A tryptophan set among helices rich in glutamate is the landmark of this site on a bacterial DUF4375 domain-containing protein. The binder facing it is a 64-residue minibinder with two helices and a short N-terminal loop.

Target sequence: MMTLTQYKKVIKSLTRDELEAHLFEMFKSSKVFKDIESSCWSVESNDELIASLQKRLEKVFWKEQFSLSECKGVLNDYLSRTVDEGTKALMHLAFAAEAAELSAVYGDYGERFYNSLESSAEKFLNYAKLHPDFFSLHETEFENLISTADPLGYGVSDDLGYMMENVRIELGYYDDPDGDK

Starting binder: MIFTRAYLTMRIRRLQKALEELRERLAEVEASGDGDPEEIAQLREQIARAQALIADYRRALAQL

This is the structural model for those sequences.
């Protein structure tokens, strides 16, 4: 297996034209490379990934005998198709929202199910707390998740609310403007 | 954004299918004559929850 050091040596020996030809061939011949490069250079490609994920999650969560493992497998596959951390955060929010909606209709799927929901909600918030404009843009969508989770057991809605409130505290929502502290 | 027009349309369609299945199950349990009162109550609650979600998504869709 070629090491990164060996690979760098090969790449640095290429002319500009040779490097471009290699990149174009990789783009044509590898779906994984094409998905990653598209995600890197196109906001629309990231939106399309999220829309595609939402369709797949609807299909796998709403099967008569759904599998939490299969649902997580779909999420993990889509997470591997992008390098954009904001897009990954939204994929986690989409997973949590689908899980909450299914459970809001049909009821108790047990503690492992709710732990998975909260884990993805937390991953979304871990990104959002470092990106105030991103958090503000998606704040209402997370509030909708909390509302959808309200009828769920195991304290899920309260836990999500607590997580969101901690983010608001960290972002300074309750800082005194006149105190400037 | 994850609450796009396409998403909301898909969710309403899915919830309408779930609602139809729940109503069919409720009719079956009621017709048996020996239906479990807790199951009937649960099915009615699930129907109400599905209806509430559909209404919420319709309002959201109308505002796009």
């Amino acid at each position: 297996m070629m090491t990164l050091t060996q690979y760098k040596k090969v790449i640095k020996s290429l002319t500009r034209d040779e490097l471009e030809a290699h990149l174009f061939e990789m783009f044509k011949s590898s779906k994984v490379f094409k998905d990653i490069e598209s995600s890197c250079w196109s906001v629309e490609s990231n939106d399309e990934l999220i829309a595609s994920l939402q369709k797949r999650l609807e299909k796998v969560f709403w099967k008569e005998q759904f599998s939490l493992s299969e649902c997580k497998g779909v999420l993990n596959d889509y997470l591997s198709r992008t390098v954009d951390e904001g897009t990954k955060a939204l994929m986690h929010l989409a997973f949590a929202a689908e899980a909450a909606e299914l459970s809001a209709v049909y009821g108790d799927y047990g503690e492992r199910f709710y732990n998975s929901l909260e884990s993805s909600a937390e991953k979304f918030l871990n990104y959002a707390k470092l990106h105030p404009d991103f958090f503000s843009l998606h704040e209402t969508e997370f509030e909708n998740l909390i509302s959808t989770a309200d009828p769920l057991g195991y304290g899920v809605s309260d836990d999500l609310g607590y997580m969101m409130e901690n983010v608001r505290i960290e972002l300074g929502y309750y800082d005194d403007p006149d105190g400037d502290k | 954004m994850i609450f796009t027009r396409a998403y909301l349309t898909m969710r309403i369609r899915r919830l309408q299918k779930a609602l139809e299945e729940l109503r069919e199950r409720l009719a079956e349990v009621e017709a048996s004559g020996d239906g479990d009162p807790e199951e009937i109550a649960q099915l009615r609650e699930q129907i109400a929850r599905a209806q509430a979600l559909i209404a919420d998504y319709r309002r959201a869709l109308a505002q796009l």

Every structure and binding outcome here comes from prediction, and none has been measured. Each step changes the best binder so far, called the template, and is judged against it.

## Step 1: position 53

If p.Leu53Phe were made, would predicted binding suffer?

Result: No, it would hold steady. On the binder's second helix, Leu53 only grazes target Glu101, Ala104, Val105 and Thr148. The larger phenylalanine packs against them, but binder Ala50 loses contact with Val105, which may cancel the gain. The starting design remains the template.

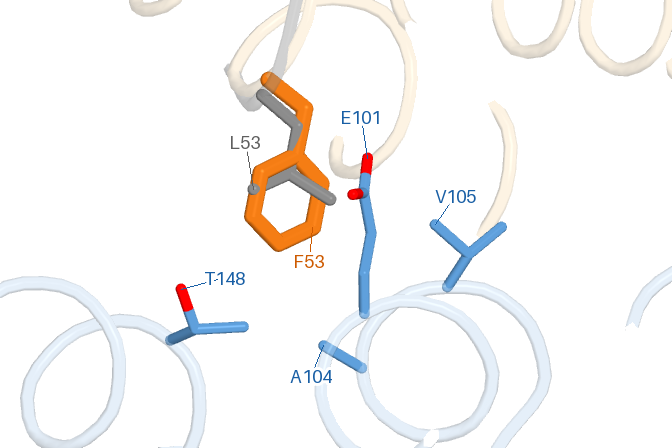
Position 53 in p.Leu53Phe beside target Glu101, Ala104, Val105 and Thr148, with the old side chain gray, the new one orange and target residues blue. Dashes in these pictures mark polar contacts in a single prediction; the description keeps to bonds found in a majority of the models.

## Step 2: position 14

Is p.Arg14Gln an improvement over the template?

Result: No, predicted binding takes a step backward. Arg14, on the first helix, lies against target Glu58 and Trp62 and forms a salt bridge with Glu58. Neutral glutamine keeps the packing but cannot form the bridge, a likely reason for the decline. Binder Arg11 also loses contact with Trp62. Arg14 stays.

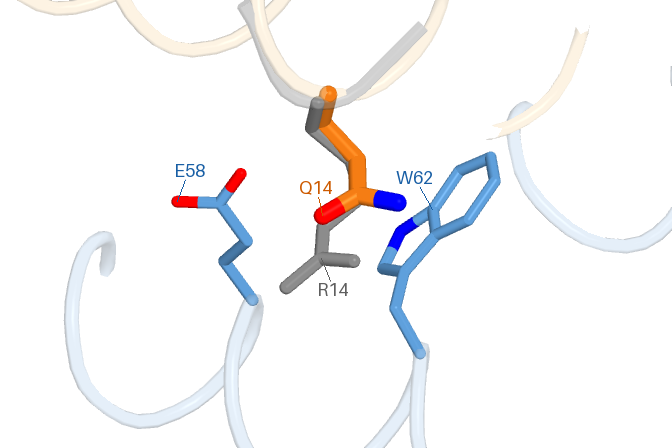
The p.Arg14Gln change with target Glu58 and Trp62.

## Step 3: positions 3, 14, 21 and 50

True or false: p.Phe3Trp + p.Arg14Ile + p.Glu21Ser + p.Ala50Lys would boost predicted affinity.

Result: False; predicted affinity drops sharply. The variant cannot be placed reliably on the target, so its contacts are unknown. Isoleucine cannot reproduce Arg14's bridge to target Glu58, while tryptophan adds bulk near target Glu141 and lysine puts a long, charged chain beside target Val105. Glu21 only brushed target Tyr106. No single change can be blamed, and none is kept.

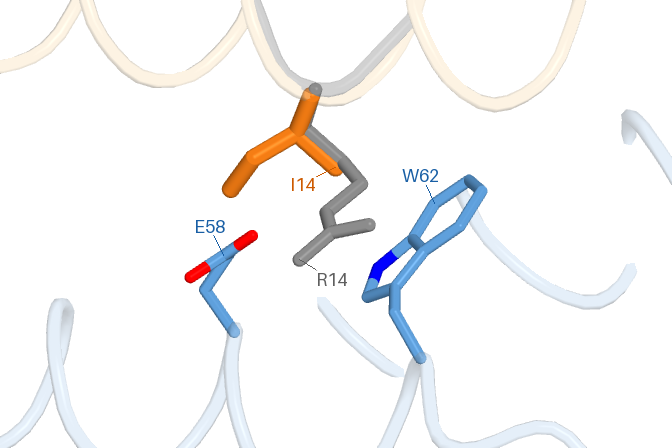
The p.Arg14Ile change, laid onto the template's pose, with target Glu58 and Trp62.

## Step 4: position 10

If you tried p.Met10Arg, what would you anticipate for binding?

Result: A predicted improvement. Met10, on the first helix, rests against target Gln54, Lys55 and Glu58. Arginine gives up Gln54 but adds a salt bridge to Glu58, and binder Arg11 now bridges to Glu58 too. Binder Ile2 gains target Ile50, while Phe3 loses target Asn144 and Arg11 loses target Trp62. Better charge pairing may explain the net gain. This variant becomes the template.

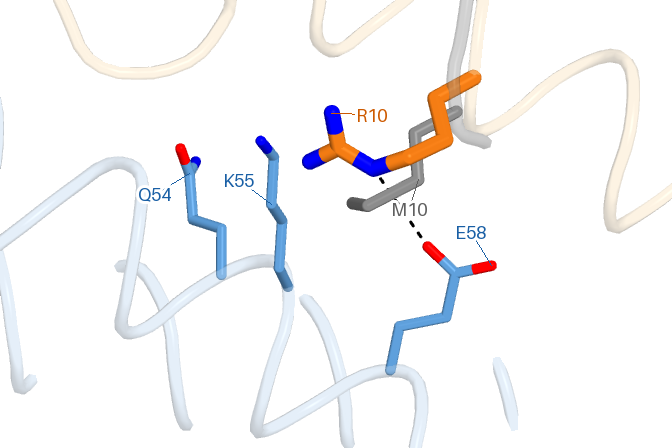
The p.Met10Arg change with target Gln54, Lys55 and Glu58.

## Step 5: position 11

Could you say whether p.Arg11Lys is a favourable change for binding?

Result: Yes, it is predicted to be favourable. Arg11, on the first helix, forms salt bridges with target Glu58, Glu98 and Glu101. Lysine keeps those to Glu98 and Glu101, and still packs on Glu101, but lets go of Glu58. Since nothing is gained, the contacts do not explain the improvement. Lys11 joins the template.

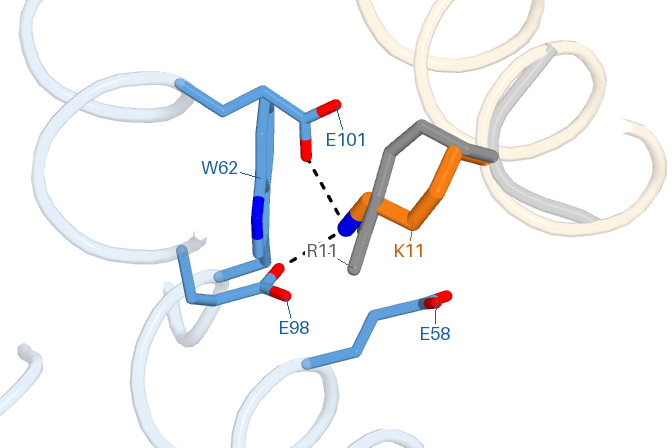
The p.Arg11Lys change with target Glu58, Trp62, Glu98 and Glu101.

## Step 6: position 2

Before p.Ile2Val goes on the order sheet, does it hurt binding?

Result: Yes, predicted binding suffers badly. In the binder's loop, Ile2 nestles against hydrophobic target Ile50, Leu90, Leu93 and Ala94, while its backbone hydrogen-bonds to target Gln54 and Glu141. Valine, just one carbon smaller, holds no lasting contact. Binder Met1 picks up Ile50, but Phe3 loses target Ala97 and Glu141. The shorter side chain seems unable to anchor the loop, and Ile2 stays.

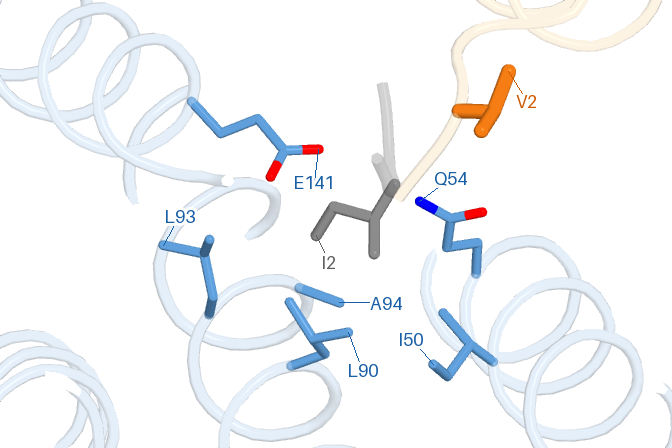
The p.Ile2Val change with target Ile50, Gln54, Leu90, Leu93, Ala94 and Glu141.

## Step 7: position 46

If p.Gln46Phe were made, would predicted binding suffer?

Result: Yes, it would suffer. Gln46, on the second helix, packs against target Tyr106 and hydrogen-bonds to its backbone. Phenylalanine spreads over target Val105, Tyr106 and Gly107, but its ring cannot make that bond. Broader packing apparently fails to replace a polar partner for the backbone. Gln46 is retained.

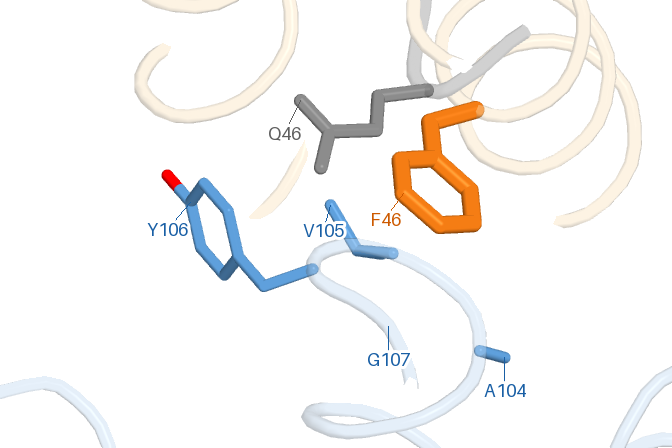
The p.Gln46Phe change with target Ala104, Val105, Tyr106 and Gly107.

## Step 8: position 14

Is p.Arg14Lys an improvement over the template?

Result: No, it is a predicted setback. Lysine keeps the positive charge and still lies against target Glu58 and Trp62, yet the salt bridge to Glu58 disappears, as it did with glutamine. Charge alone seems insufficient: the bridge probably needs arginine's reach and broad guanidinium group. The template is unchanged.

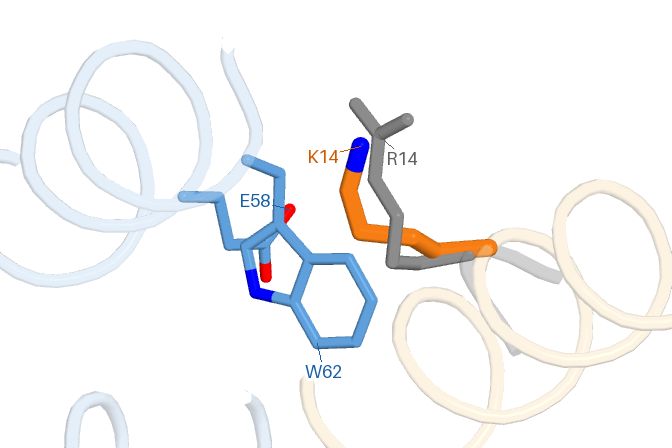
The p.Arg14Lys change with target Glu58 and Trp62.

## Step 9: positions 2, 15, 21 and 49

True or false: p.Ile2Leu + p.Leu15Tyr + p.Glu21Lys + p.Arg49Leu would boost predicted affinity.

Result: False; predicted affinity falls steeply. Leu2 preserves the backbone bonds and now packs on target Glu141, but loses target Ile50 and Leu90. On the first helix, Tyr15 extends beyond target Trp62 to Val105 and Glu101, hydrogen-bonding to the latter's backbone, while Lys21 has no stable partner. On the second, Leu49 trades target Ala104 for Pro151.

Binder Phe3 also loses target Ala97, and Gln46 its bond to target Tyr106. These losses may outweigh the new contacts, but the changes cannot be judged separately. All are discarded.

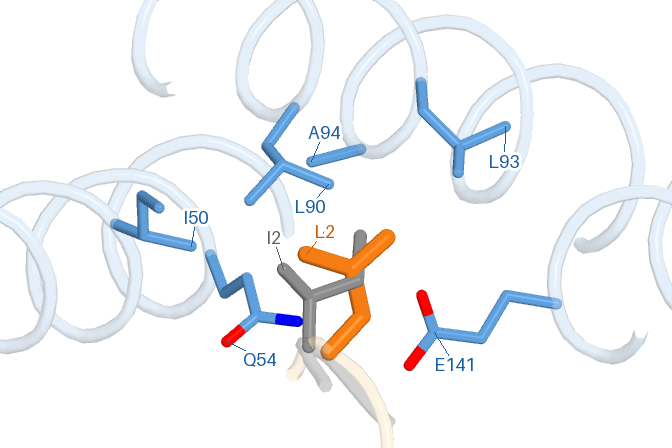
The p.Ile2Leu change with target Ile50, Gln54, Leu90, Leu93, Ala94 and Glu141.

## Step 10: position 22

What would you anticipate for binding with p.Leu22Val?

Result: Essentially no predicted change. Leu22, on the first helix, packs against target Tyr106, which the shorter valine hardly reaches. Binder Gln46 also loses its bond to the Tyr106 backbone, so that bond alone may not account for step 7. The template keeps Leu22.

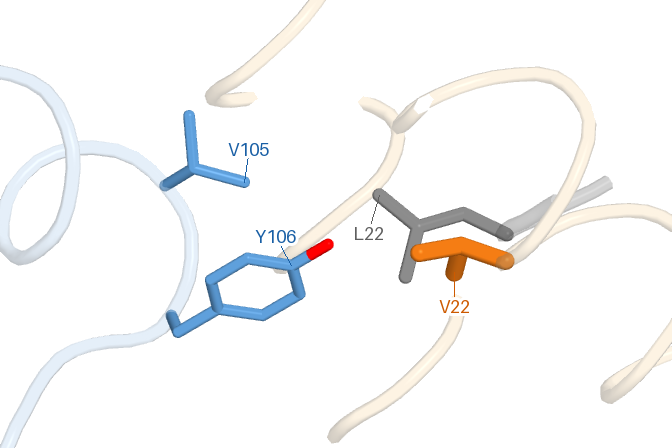
The p.Leu22Val change with target Val105 and Tyr106.

## Step 11: position 21

Could you say whether p.Glu21Ser is favourable for binding?

Result: It is predicted to be neutral, neither favourable nor harmful. Glu21 only skims target Tyr106, and serine makes no consistent contact, so there is probably little to lose. This change alone is thus unlikely to explain step 3. It is not carried forward.

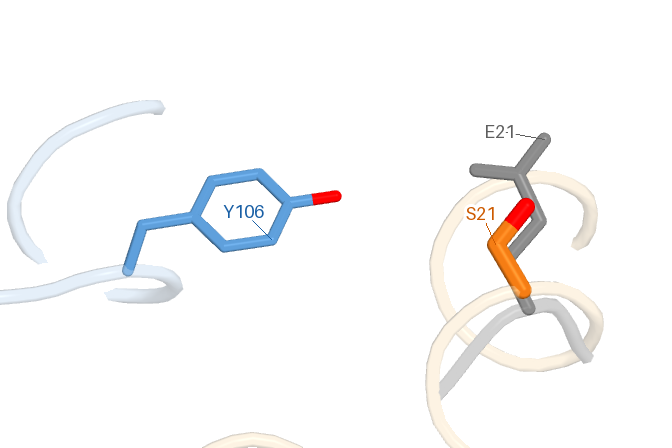
The p.Glu21Ser change with target Tyr106.

## Step 12: positions 3, 10, 52 and 53

Before p.Phe3Glu + p.Arg10Met + p.Ala52Gly + p.Leu53Phe is ordered, does it hurt binding?

Result: No, it is essentially neutral in the prediction. Glu3 loses phenylalanine's hold on target Ala97 and Glu141, Met10 packs without bridging to target Glu58, and position 52 stays out of contact. Phe53 again covers target Glu101, Ala104, Val105 and Thr148.

The loop shifts too: binder Ile2 leaves target Leu90, Leu93 and Ala94 for Asp47 and Ala51, while Met1 takes up Ala94. Gains may offset losses, though the contacts cannot show how. The template stands.

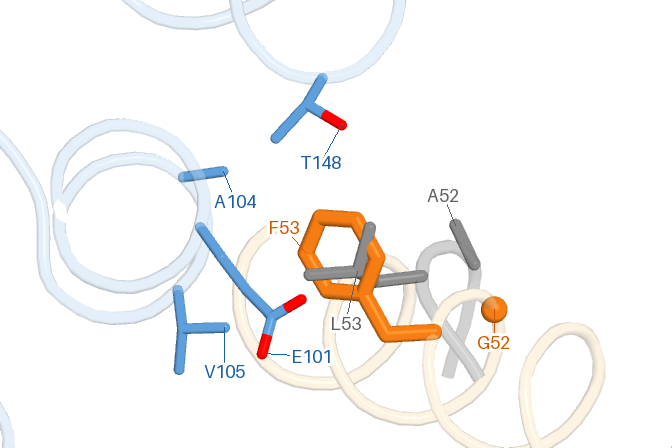
The p.Leu53Phe and p.Ala52Gly changes with target Glu101, Ala104, Val105 and Thr148.

## Step 13: position 3

If p.Phe3Tyr were made, would predicted binding suffer?

Result: No, it would stay level. Tyrosine keeps the loop's packing and backbone bond at target Glu141, and exchanges target Ala97 for Asn144. Binder Ile2 loses target Ile50. The added hydroxyl finds no hydrogen-bond partner on the target, which may be why it brings no benefit. Phe3 remains.

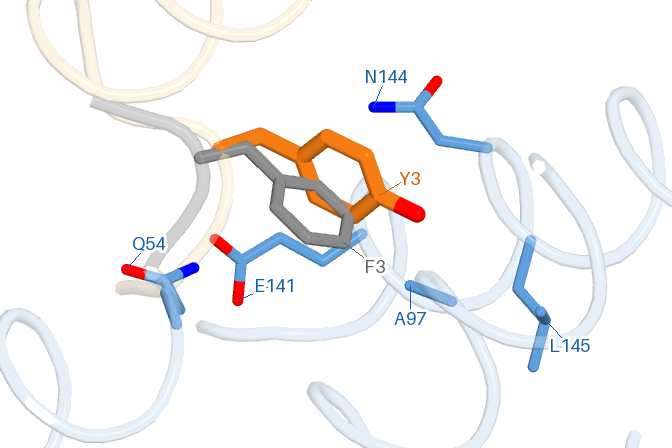
The p.Phe3Tyr change with target Gln54, Ala97, Glu141, Asn144 and Leu145.

## Step 14: positions 3, 11, 15 and 22

Is p.Phe3Leu + p.Lys11Glu + p.Leu15Phe + p.Leu22Ile an improvement over the template?

Result: Yes, a predicted improvement. Leu3 keeps the backbone bond to target Glu141 and swaps target Ala97 for Asn144. Phe15 holds target Trp62 and also reaches Glu101, while Ile22 stays on target Tyr106. Binder Tyr57 gains a hydrogen bond to Asn144, and Ile2 gains Glu141 but loses target Ile50.

The electrostatics look poorer: Glu11 replaces salt bridges with like charges near target Glu98 and Glu101, and binder Arg10 loses its bridge to target Glu58. The new packing and hydrogen bond may compensate, but no single change can take the credit. All four enter the template.

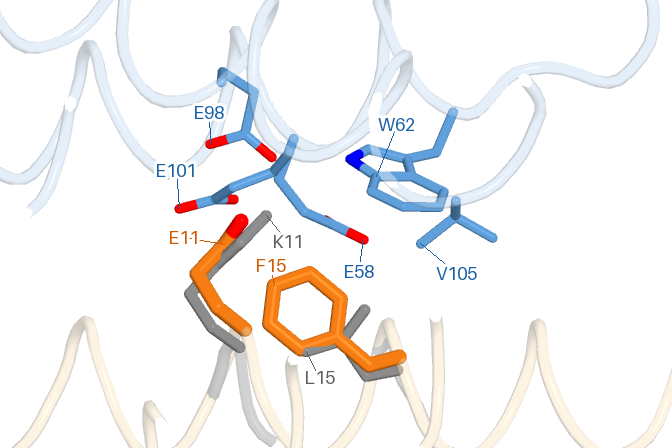
The p.Lys11Glu and p.Leu15Phe changes with target Glu58, Trp62, Glu98, Glu101 and Val105.

## Step 15: position 53

True or false: p.Leu53Phe would boost the present template's predicted affinity.

Result: False; predicted affinity drops sharply. Leu53 packs on target Glu101, and phenylalanine again adds Ala104, Val105 and Thr148. Binder Phe15 gains Val105 and Arg10 regains its bridge to target Glu58, but Glu11 also approaches that like charge. In the loop, Ile2 loses target Leu90, while Leu3 loses target Asn144 and its backbone bond to Glu141.

This change was neutral in step 1. Perhaps, with Phe15 already against Glu101, another ring shifts the binder and loosens the loop. Leu53 stays.

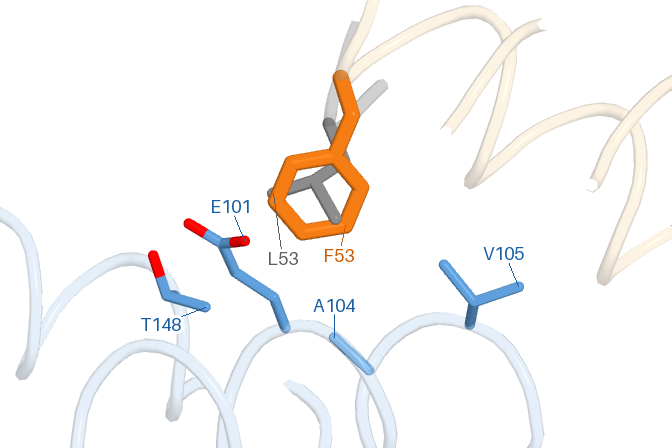
The p.Leu53Phe change with target Glu101, Ala104, Val105 and Thr148.

## What the predictions favor

The best design is the step 14 variant, which differs from the start by p.Phe3Leu + p.Met10Arg + p.Arg11Glu + p.Leu15Phe + p.Leu22Ile. Its predicted binding is far better, and its interface is modelled with confidence.

Final binder: MILTRAYLTREIRRFQKALEEIRERLAEVEASGDGDPEEIAQLREQIARAQALIADYRRALAQL

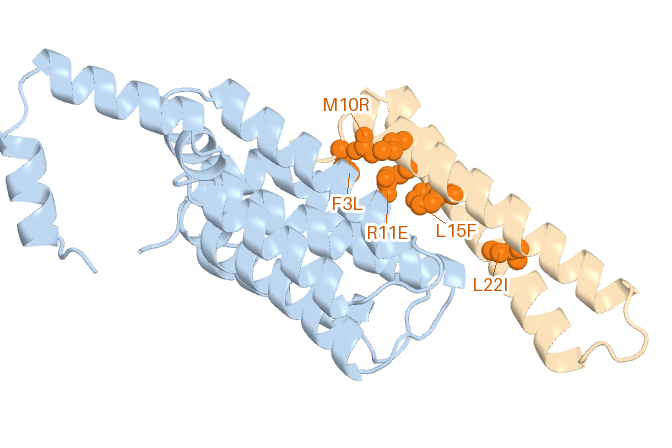
The final complex, with the target pale blue, the binder pale orange and side chains that differ from the start as orange spheres.

In the binder's loop, the predictions favor isoleucine at position 2, against target Leu90, Leu93 and Ala94, with backbone bonds to Gln54 and Glu141. Position 3 is more tolerant, accepting phenylalanine, tyrosine or, in combination, leucine.

On the first helix, they favor arginine at 14 for target Glu58 and Trp62. Arginine also helps at 10, although its salt bridge does not persist. The best design has phenylalanine at 15 against Trp62 and an aliphatic residue at 22 against target Tyr106. Position 11 need not be positive, but glutamate there was never tested alone.

On the second helix, they favor glutamine over phenylalanine at 46, beside target Tyr106, and leucine at 53. Arg49, Ala50 and Tyr57 complete this face, with the tyrosine hydrogen-bonding to target Glu101 and Asn144.

They argue against shortening Ile2, replacing Arg14 even with lysine, and adding a ring at 53 once the step 14 changes are in place.